Interviewer: The starting design is a 69-residue minibinder against the NinB protein from Bradyrhizobium.

Target sequence: MGACVTGILITNDSDRAFLHRMIDEAKIGTMVEMRYEPATDDQRKKMWAMLGEVAEQYQHQGRFYAKEQWKVLMMHACGQEVEFMPSLDGSTFIPYEGRSSKMNSRDMNELLAFIEAWGVQNGVEFKQ

Starting design: NKALLEAMKKQLEELLEMFGPMEDIIEQFKNDPKFKERYKIARENFARKYKKAREEYEKVVAELEKEEQ

The predicted pose of the binder on its target:
Amino acid sequence: MGACVTGILITNDSDRAFLHRMIDEAKIGTMVEMRYEPATDDQRKKMWAMLGEVAEQYQHQGRFYAKEQWKVLMMHACGQEVEFMPSLDGSTFIPYEGRSSKMNSRDMNELLAFIEAWGVQNGVEFKQ
Amino acid sequence: NKALLEAMKKQLEELLEMFGPMEDIIEQFKNDPKFKERYKIARENFARKYKKAREEYEKVVAELEKEEQ
């Protein structure tokens, strides 16, 4: 039958206590992986909607930028990892705007808050 | 080849143009305590990435000039 990939989302002290017991009872050779919950479809839709409003309403020094460019600008300004183009000699790999970083839900919420704060300060009207 | 270098040059020019608004956004939050740590990270990353992008651009331009001589 198909395997169901599950994890324990820590939302309260009870979840934390359960995880402590699991670790205490784990056999030698057990691997433990910890990561934040992935960003949701609703969070991604909100991000693109907000970036669309920025791209439509805001000019930087008389220039409009596409929402994909605004994504890179906002992620970088928010202190999140962004990627650039590969170098000529191949010693580094930083694709220009061509690759979305996968974001967890926590980092996405921070990005959404940053875009909203910046947009409000700069006269962007976010619908909804 | 020349076609590849021209494409890379165009992409690097577009990337370099983005550093202007990128710096302006970063600087708007310079003194915002809510984003203090993120500002430090963004400034450090900006300096490193901008330098790298300029260096790669100069390499591509130099290589194109050699192909045209």
């Amino acid at each position: 039958m198909g395997a169901c990939v599950t994890g324990i989302l820590i939302t309260n002290d009870s979840d934390r206590a359960f995880l402590h017991r699991m670790i205490d009872e784990a056999k030698i050779g057990t691997m433990v992986e910890m990561r934040y919950e992935p960003a949701t479809d609703d969070q991604r839709k909100k991000m693109w909607a907000m970036l669309g409003e920025v791209a439509e309403q805001y000019q930087h020094q008389g220039r409009f930028y596409a929402k994909e460019q605004w994504k890179v600008l906002m992620m970088h300004a928010c202190g999140q990892e962004v990627e650039f183009m590969p170098s000529l000699d191949g010693s580094t790999f930083i694709p220009y705007e061509g690759r979305s970083s996968k974001m967890n839900s926590r980092d996405m919420n921070e990005l959404l808050a940053f875009i909203e704060a910046w947009g409000v300060q700069n006269g962007v009207e976010f619908k909804q | 080849n020349k076609a590849l270098l021209e494409a890379m040059k165009k992409q690097l020019e577009e990337l370099l143009e983005m550093f202007g608004p990128m710096e302006d956004i970063i600087e708007q939050f310079k003194n915002d305590p809510k984003f203090k740590e993120r500002y430090k990270i963004a400034r450090e990353n900006f300096a490193r990435k901008y330098k790298k992008a300029r260096e790669e651009y100069e390499k591509v331009v130099a290589e194109l000039e050699k192909e045209e001589q």

How does it sit?

Designer: Two helices lie against the target. Binder M18, P21 and M22 gather around target L73, while binder I25 and F29 meet target F114 and W118. Binder D24 and Q28 add hydrogen bonds, and R38, on the second helix, forms a salt bridge with target E110. All the structures and effects on binding here are computed, not measured.

Interviewer: Would you tag I26V as better, worse or a tie?

Designer: Worse than the start, by prediction. Valine, one carbon smaller, still reaches target A77 from the first helix. Binder K49 gains a hydrogen bond to target H76, but binder F46 loses its backbone hydrogen bond to that histidine, and binder L15 leaves target F84. The smaller side chain may change how the helices settle.

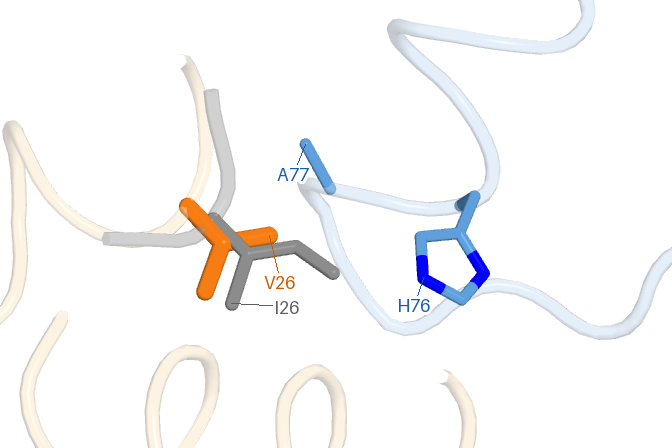
I26V near target H76 and A77, with the old side chain gray, the new one orange and target residues blue. These views use one predicted model apiece and draw its polar contacts as dashes; some don't hold up in repeat predictions, and the text doesn't count them.

Interviewer: Your verdict on E63D: tighter, looser or the same?

Designer: Far looser, as predicted. Binder E63, late in the second helix, has no steady target contact, yet the variant cannot be placed reliably. Aspartate favors helices less than glutamate does, but the contacts don't explain this result.

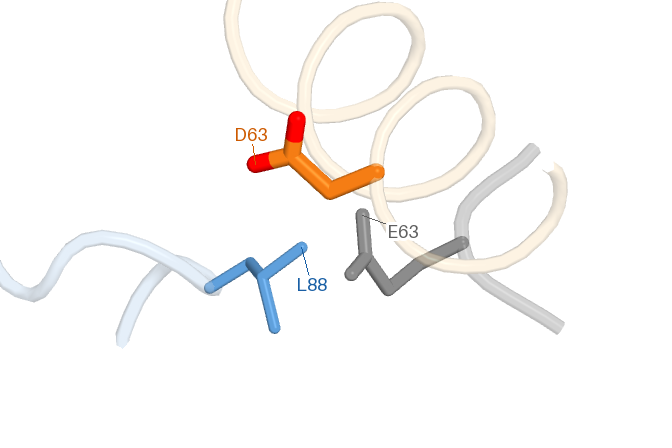
E63D, overlaid on the earlier design's pose, with target L88.

Interviewer: Would E17K+R38L lose grip on the target?

Designer: Yes, its predicted grip loosens greatly, leaving no dependable binding pose. Binder E17 only grazes target R63 and Y65, whereas binder R38 rests on target C78 and pairs with E110. Leucine cannot make that salt bridge, and lysine puts a positive charge near target R63, so either edit could be responsible.

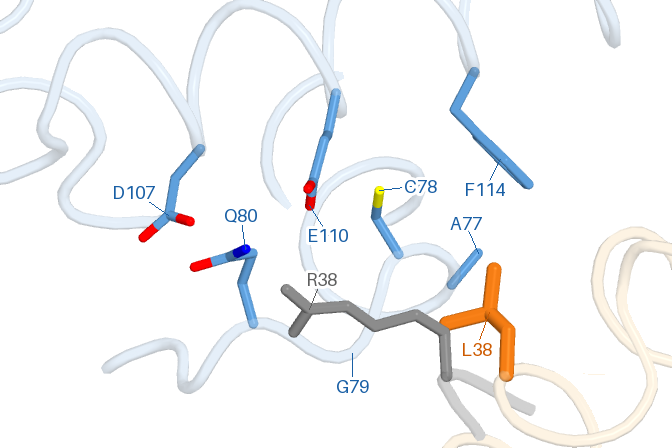
R38L with target C78, E110 and F114.

Interviewer: How does L5V fare against the best design so far?

Designer: Far worse in the predictions, so the starting design stays. Binder L5, early in the first helix, makes no lasting target contact, and with valine the binder's placement becomes uncertain. A disturbed helix is possible, though the contacts offer no explanation.

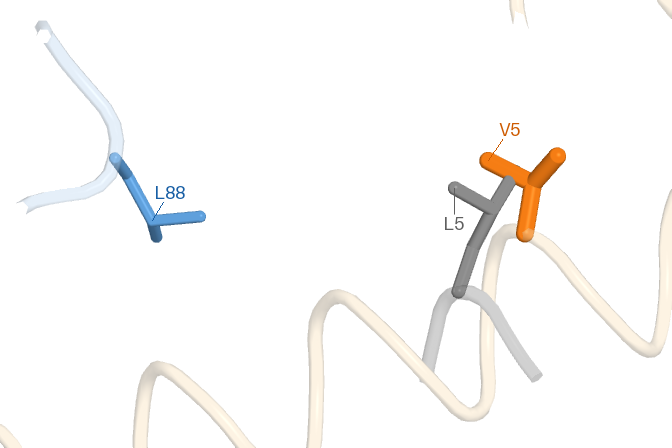
L5V with target L88.

Interviewer: With K49D, would the complex be more or less stable?

Designer: More stable, as modelled, and the edit carries forward. Lysine on the second helix lies against target H76 and F84. Aspartate keeps the F84 contact and hydrogen-bonds to H76. Binder R48 also gains a salt bridge with target E81, although binder F46 loses its backbone hydrogen bond. The new polar pairings plausibly outweigh that loss.

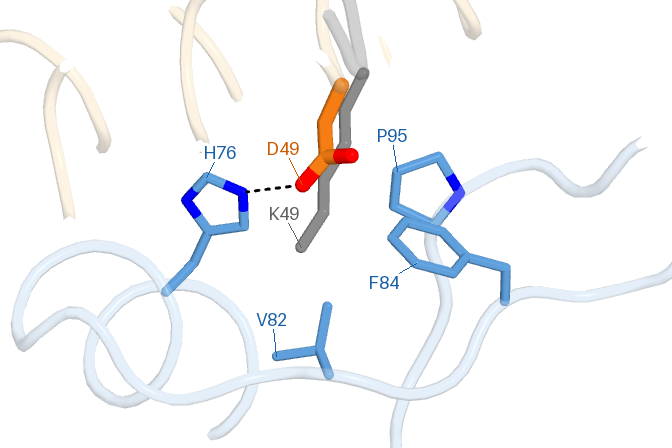
K49D with target H76, V82, F84 and P95.

Interviewer: From there, is D49T better, worse or a tie?

Designer: Predicted worse, so aspartate stays. Threonine likewise hydrogen-bonds to target H76 and touches F84, but the bridge from binder R48 to target E81 disappears. Aspartate may therefore matter partly through how it positions its neighbor.

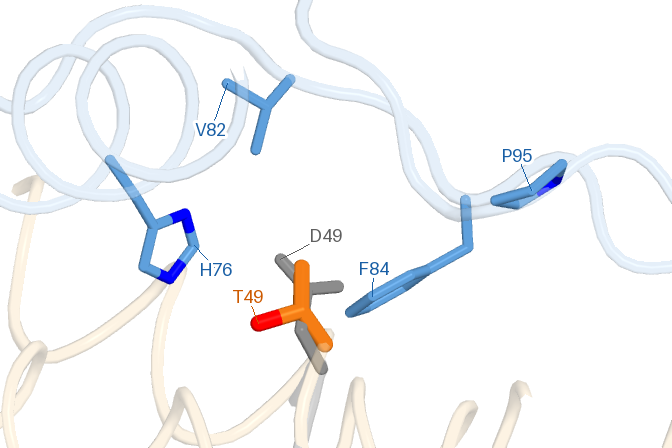
D49T with target H76, V82, F84 and P95.

Interviewer: Does E56S make binding tighter, looser or the same?

Designer: About the same in the predictions, and it isn't kept. Binder E56, on the second helix, now only brushes target L88, and serine holds no steady contact. There seems to be little to lose.

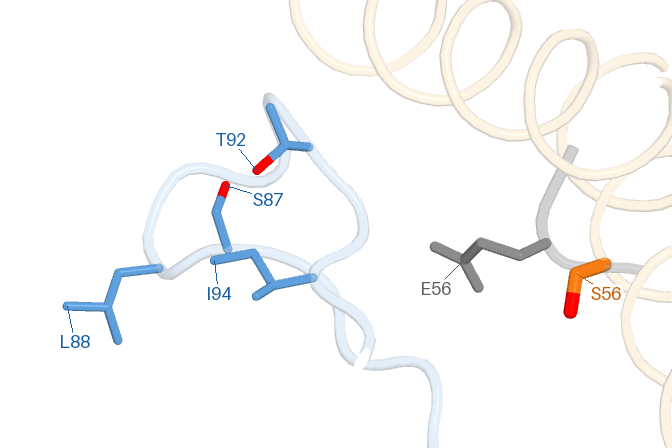
E56S with target S87, L88, T92 and I94.

Interviewer: If A42Q were made, would the binder lose grip?

Designer: Yes, its grip is expected to loosen. Alanine on the second helix sits against target A77. Glutamine keeps that contact and adds a hydrogen bond to the A77 backbone, but binder I41 leaves target G79 and binder R48 loses target E81. The extra bulk may push neighboring contacts apart.

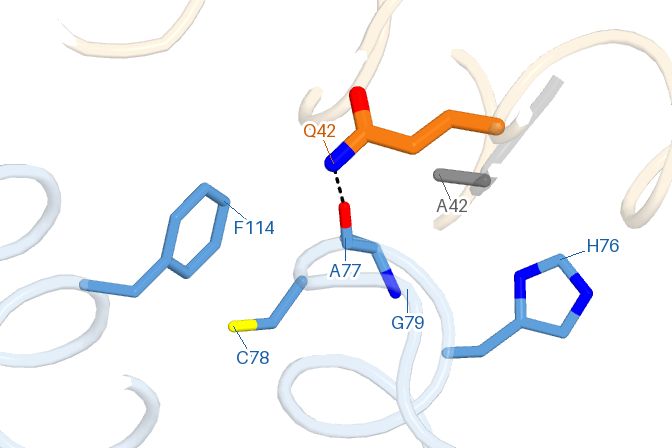
A42Q with target H76, A77, C78 and G79.

Interviewer: How does L15R+M18V fare?

Designer: Far worse, as computed. On the first helix, L15 has no steady contact at this stage, while arginine touches target F84 and hydrogen-bonds to its backbone. Binder M18 lies across target Q69, V72 and L73, whereas valine scarcely reaches Y65 and L73. Losing methionine's reach is a plausible cause, but neither edit is tested alone.

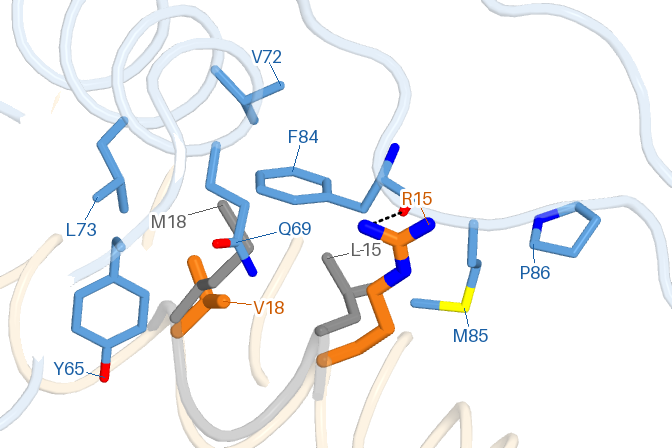
L15R+M18V with target Y65, Q69, V72, L73 and F84.

Interviewer: Would E17M+K52Y make the complex more or less stable?

Designer: About equally stable, by prediction, so neither edit is kept. Binder E17 by now forms a salt bridge with target R63, which methionine replaces with packing. On the second helix, tyrosine just skims target M85, where lysine has no regular partner. The changes may be minor or may offset each other.

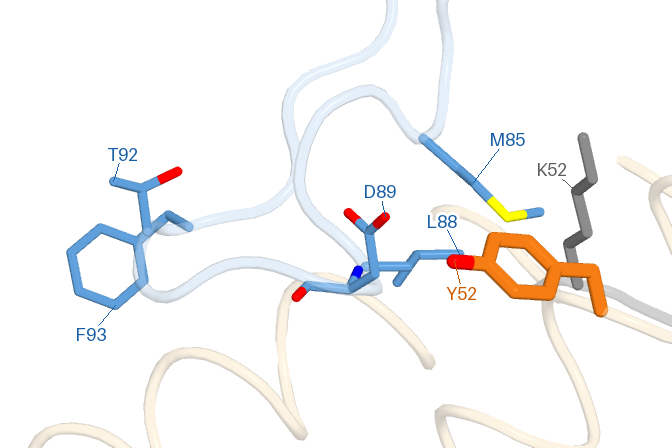
K52Y with target M85, L88 and F93.

Interviewer: Which tag fits M22L+F29Y: better, worse or tie?

Designer: A predicted tie, and the pair is left behind. On the first helix, leucine keeps methionine's contacts with target L73 and H76 and adds A77 and F84. Tyrosine keeps target F114 and hydrogen-bonds to the A77 backbone, but gives up phenylalanine's contacts with A117 and W118. Binder F35 also loses target A117. Gains and losses may cancel.

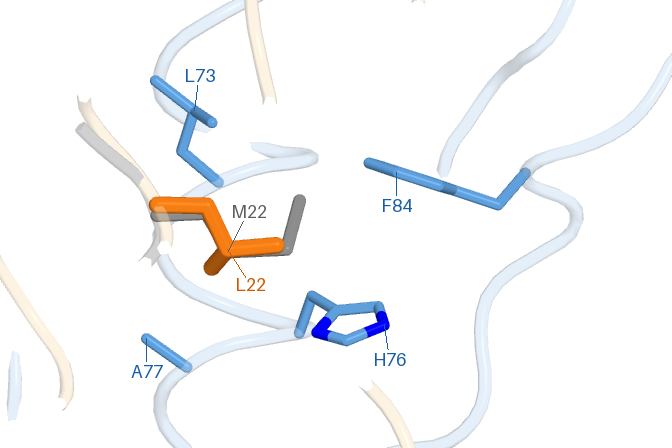
M22L with target L73, H76, A77 and F84.

Interviewer: And the verdict on A53V: tighter, looser or the same?

Designer: Much the same, as modelled, so alanine stays. Valine reaches from the second helix to target P95, where alanine has no steady contact. Binder E56 settles against target L88, but binder D49 slips off target F84, apparently an even trade.

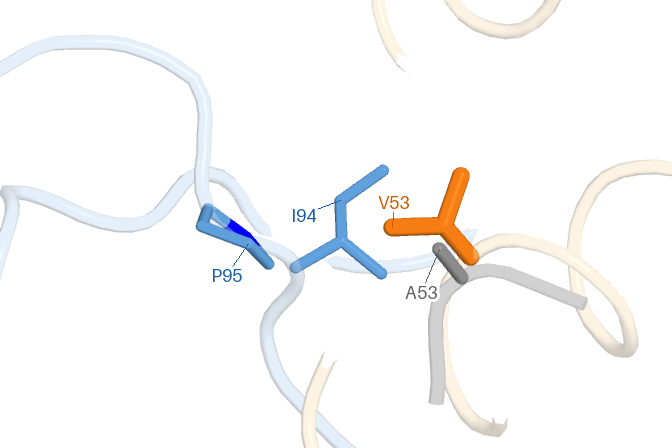
A53V with target I94 and P95.

Interviewer: Would the F46H variant lose grip?

Designer: No, its predicted grip tightens, and F46H joins K49D in the best design so far. Phenylalanine on the second helix leans on target H76, while histidine hydrogen-bonds to it. Binder R38 gains a hydrogen bond to the target C78 backbone, though binder D49 loses its bond to target H76 and binder I25 leaves target W70. A smaller, polar ring may suit this spot.

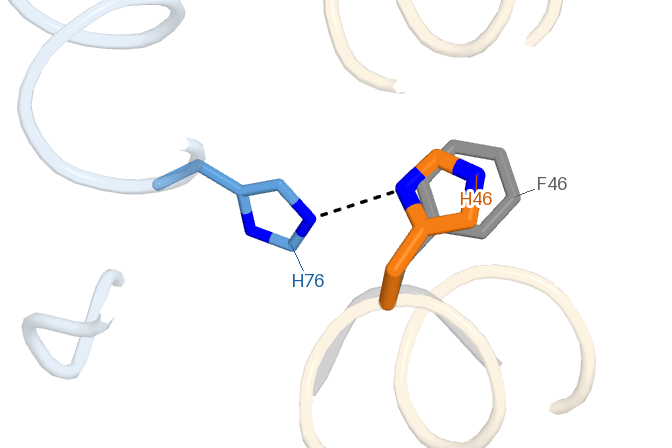
F46H with target H76.

Interviewer: How does M8Q+P21V fare against that design?

Designer: Better in the predictions, and both first-helix edits carry forward. Neither residue at position 8 holds a target contact here. Valine keeps proline's contacts with target H60, Y65 and L73 and adds W70. Binder E14 gains a salt bridge with target R63. Around target H76, binder F19 gains packing, D49 loses it, and H46 trades its hydrogen bond for it. Valine may fill the aromatic patch better, and it restores a backbone NH, but its effect cannot be separated from that of M8Q.

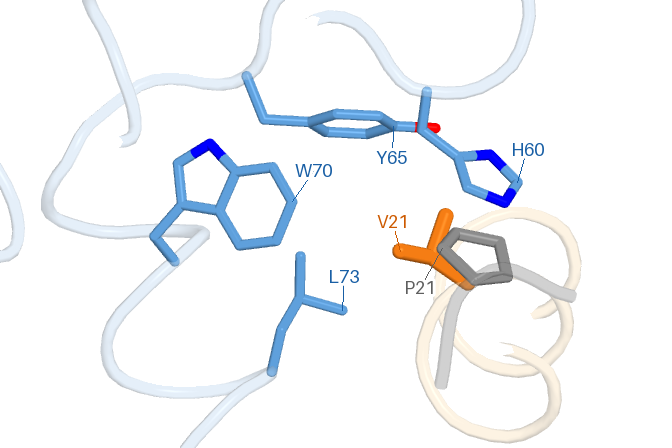
P21V with target H60, Y65, W70 and L73.

Interviewer: With R38K+K52M, is the complex more or less stable?

Designer: Less stable, as computed. Lysine at 38 preserves the contact with target C78 and the salt bridge to E110, and also presses against E110. Binder position 52 has no steady partner either way. The contacts don't account for the decline, and either edit could cause it.

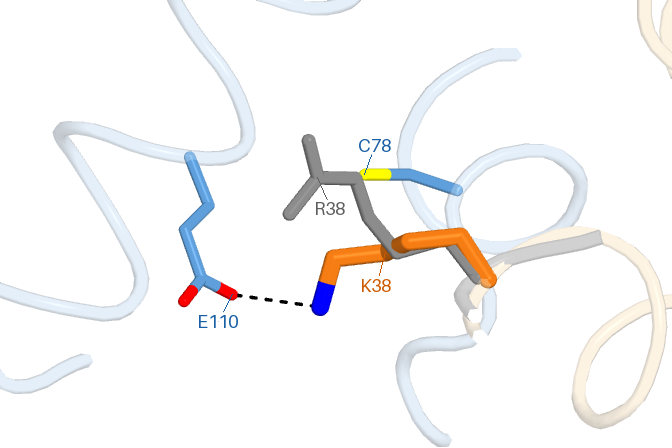
R38K with target C78 and E110.

Interviewer: Better, worse or a tie for A53I?

Designer: A tie in the predictions, so alanine remains. Unlike alanine, isoleucine grazes target F84, but binder F19 loses target H76. As with valine, extra bulk here brings no evident benefit.

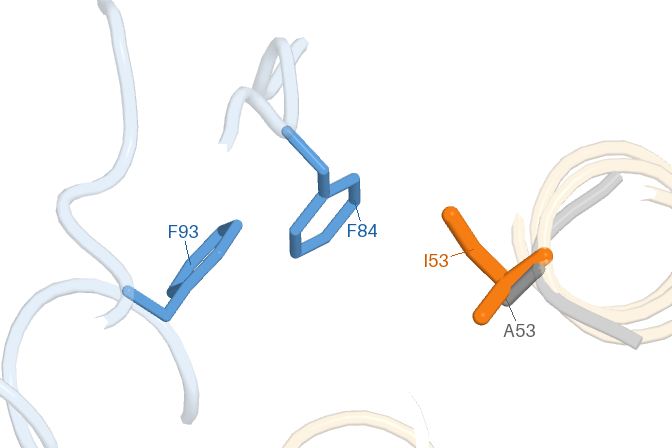
A53I with target F84 and F93.

Interviewer: Is binding tighter, looser or the same with L4E+Q11E?

Designer: Predicted to be about the same, and neither edit is kept. Binder position 4 loses a faint touch on target L88, while position 11 gains faint ones on target F93 and I94. Binder I25 also picks up target M74. Both first-helix sites seem peripheral enough to accept a charge.

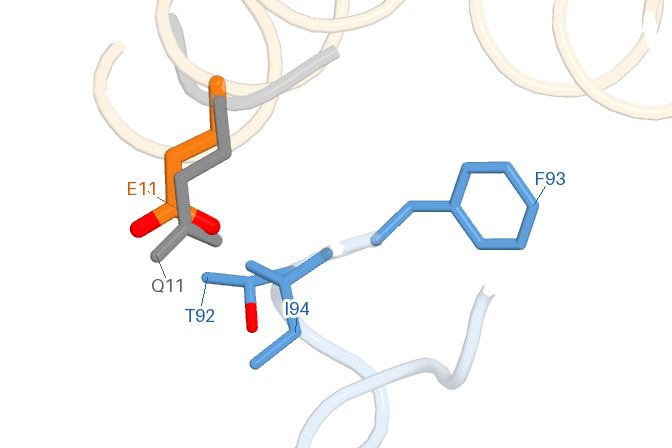
Q11E with target T92, F93 and I94.

Interviewer: Which design is best overall?

Designer: The one carrying M8Q+P21V+F46H+K49D. It is predicted to bind far better than the start, with a confidently modelled interface.

Final design: NKALLEAQKKQLEELLEMFGVMEDIIEQFKNDPKFKERYKIARENHARDYKKAREEYEKVVAELEKEEQ

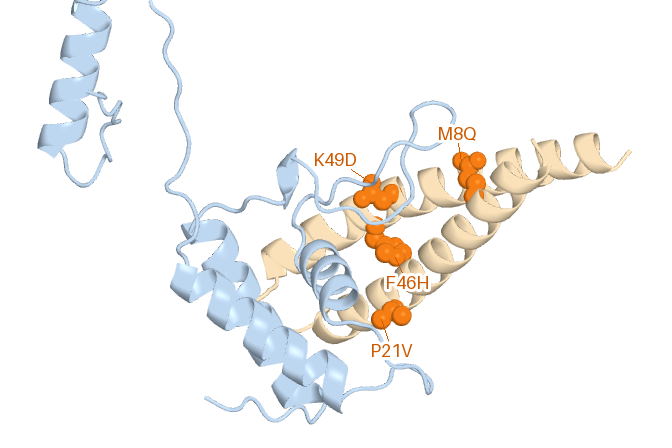
The whole final complex, with the target pale blue, the binder pale orange and side chains that differ from the start as orange spheres.

Interviewer: What does this target want from a binder?

Designer: The predictions favor a hydrophobic face on the first helix. Binder M18, V21 and M22 surround target L73, binder L12, L15 and F19 cover target F84 and F93, and binder I25 and F29, helped by F35 in the loop, meet the patch around target F114 and W118. Beside target A77, isoleucine is preferred to valine at binder position 26, and alanine to glutamine at 42.

They also favor polar partners around that face: histidine at 46 and aspartate at 49 beside target H76, and hydrogen bonds from binder D24 to target H60 and from binder Q28 to target W118 and N122. Binder E14 and E17 pair with target R63, and binder R38 and R48 with target E110 and E81, respectively.

They disfavor the paired edits that shorten binder M18 or replace R38, as well as L5V and E63D, which lie outside the steady contacts. An added hydrogen bond or hydrophobic contact is not enough in these predictions, so weigh each against what its neighbors lose.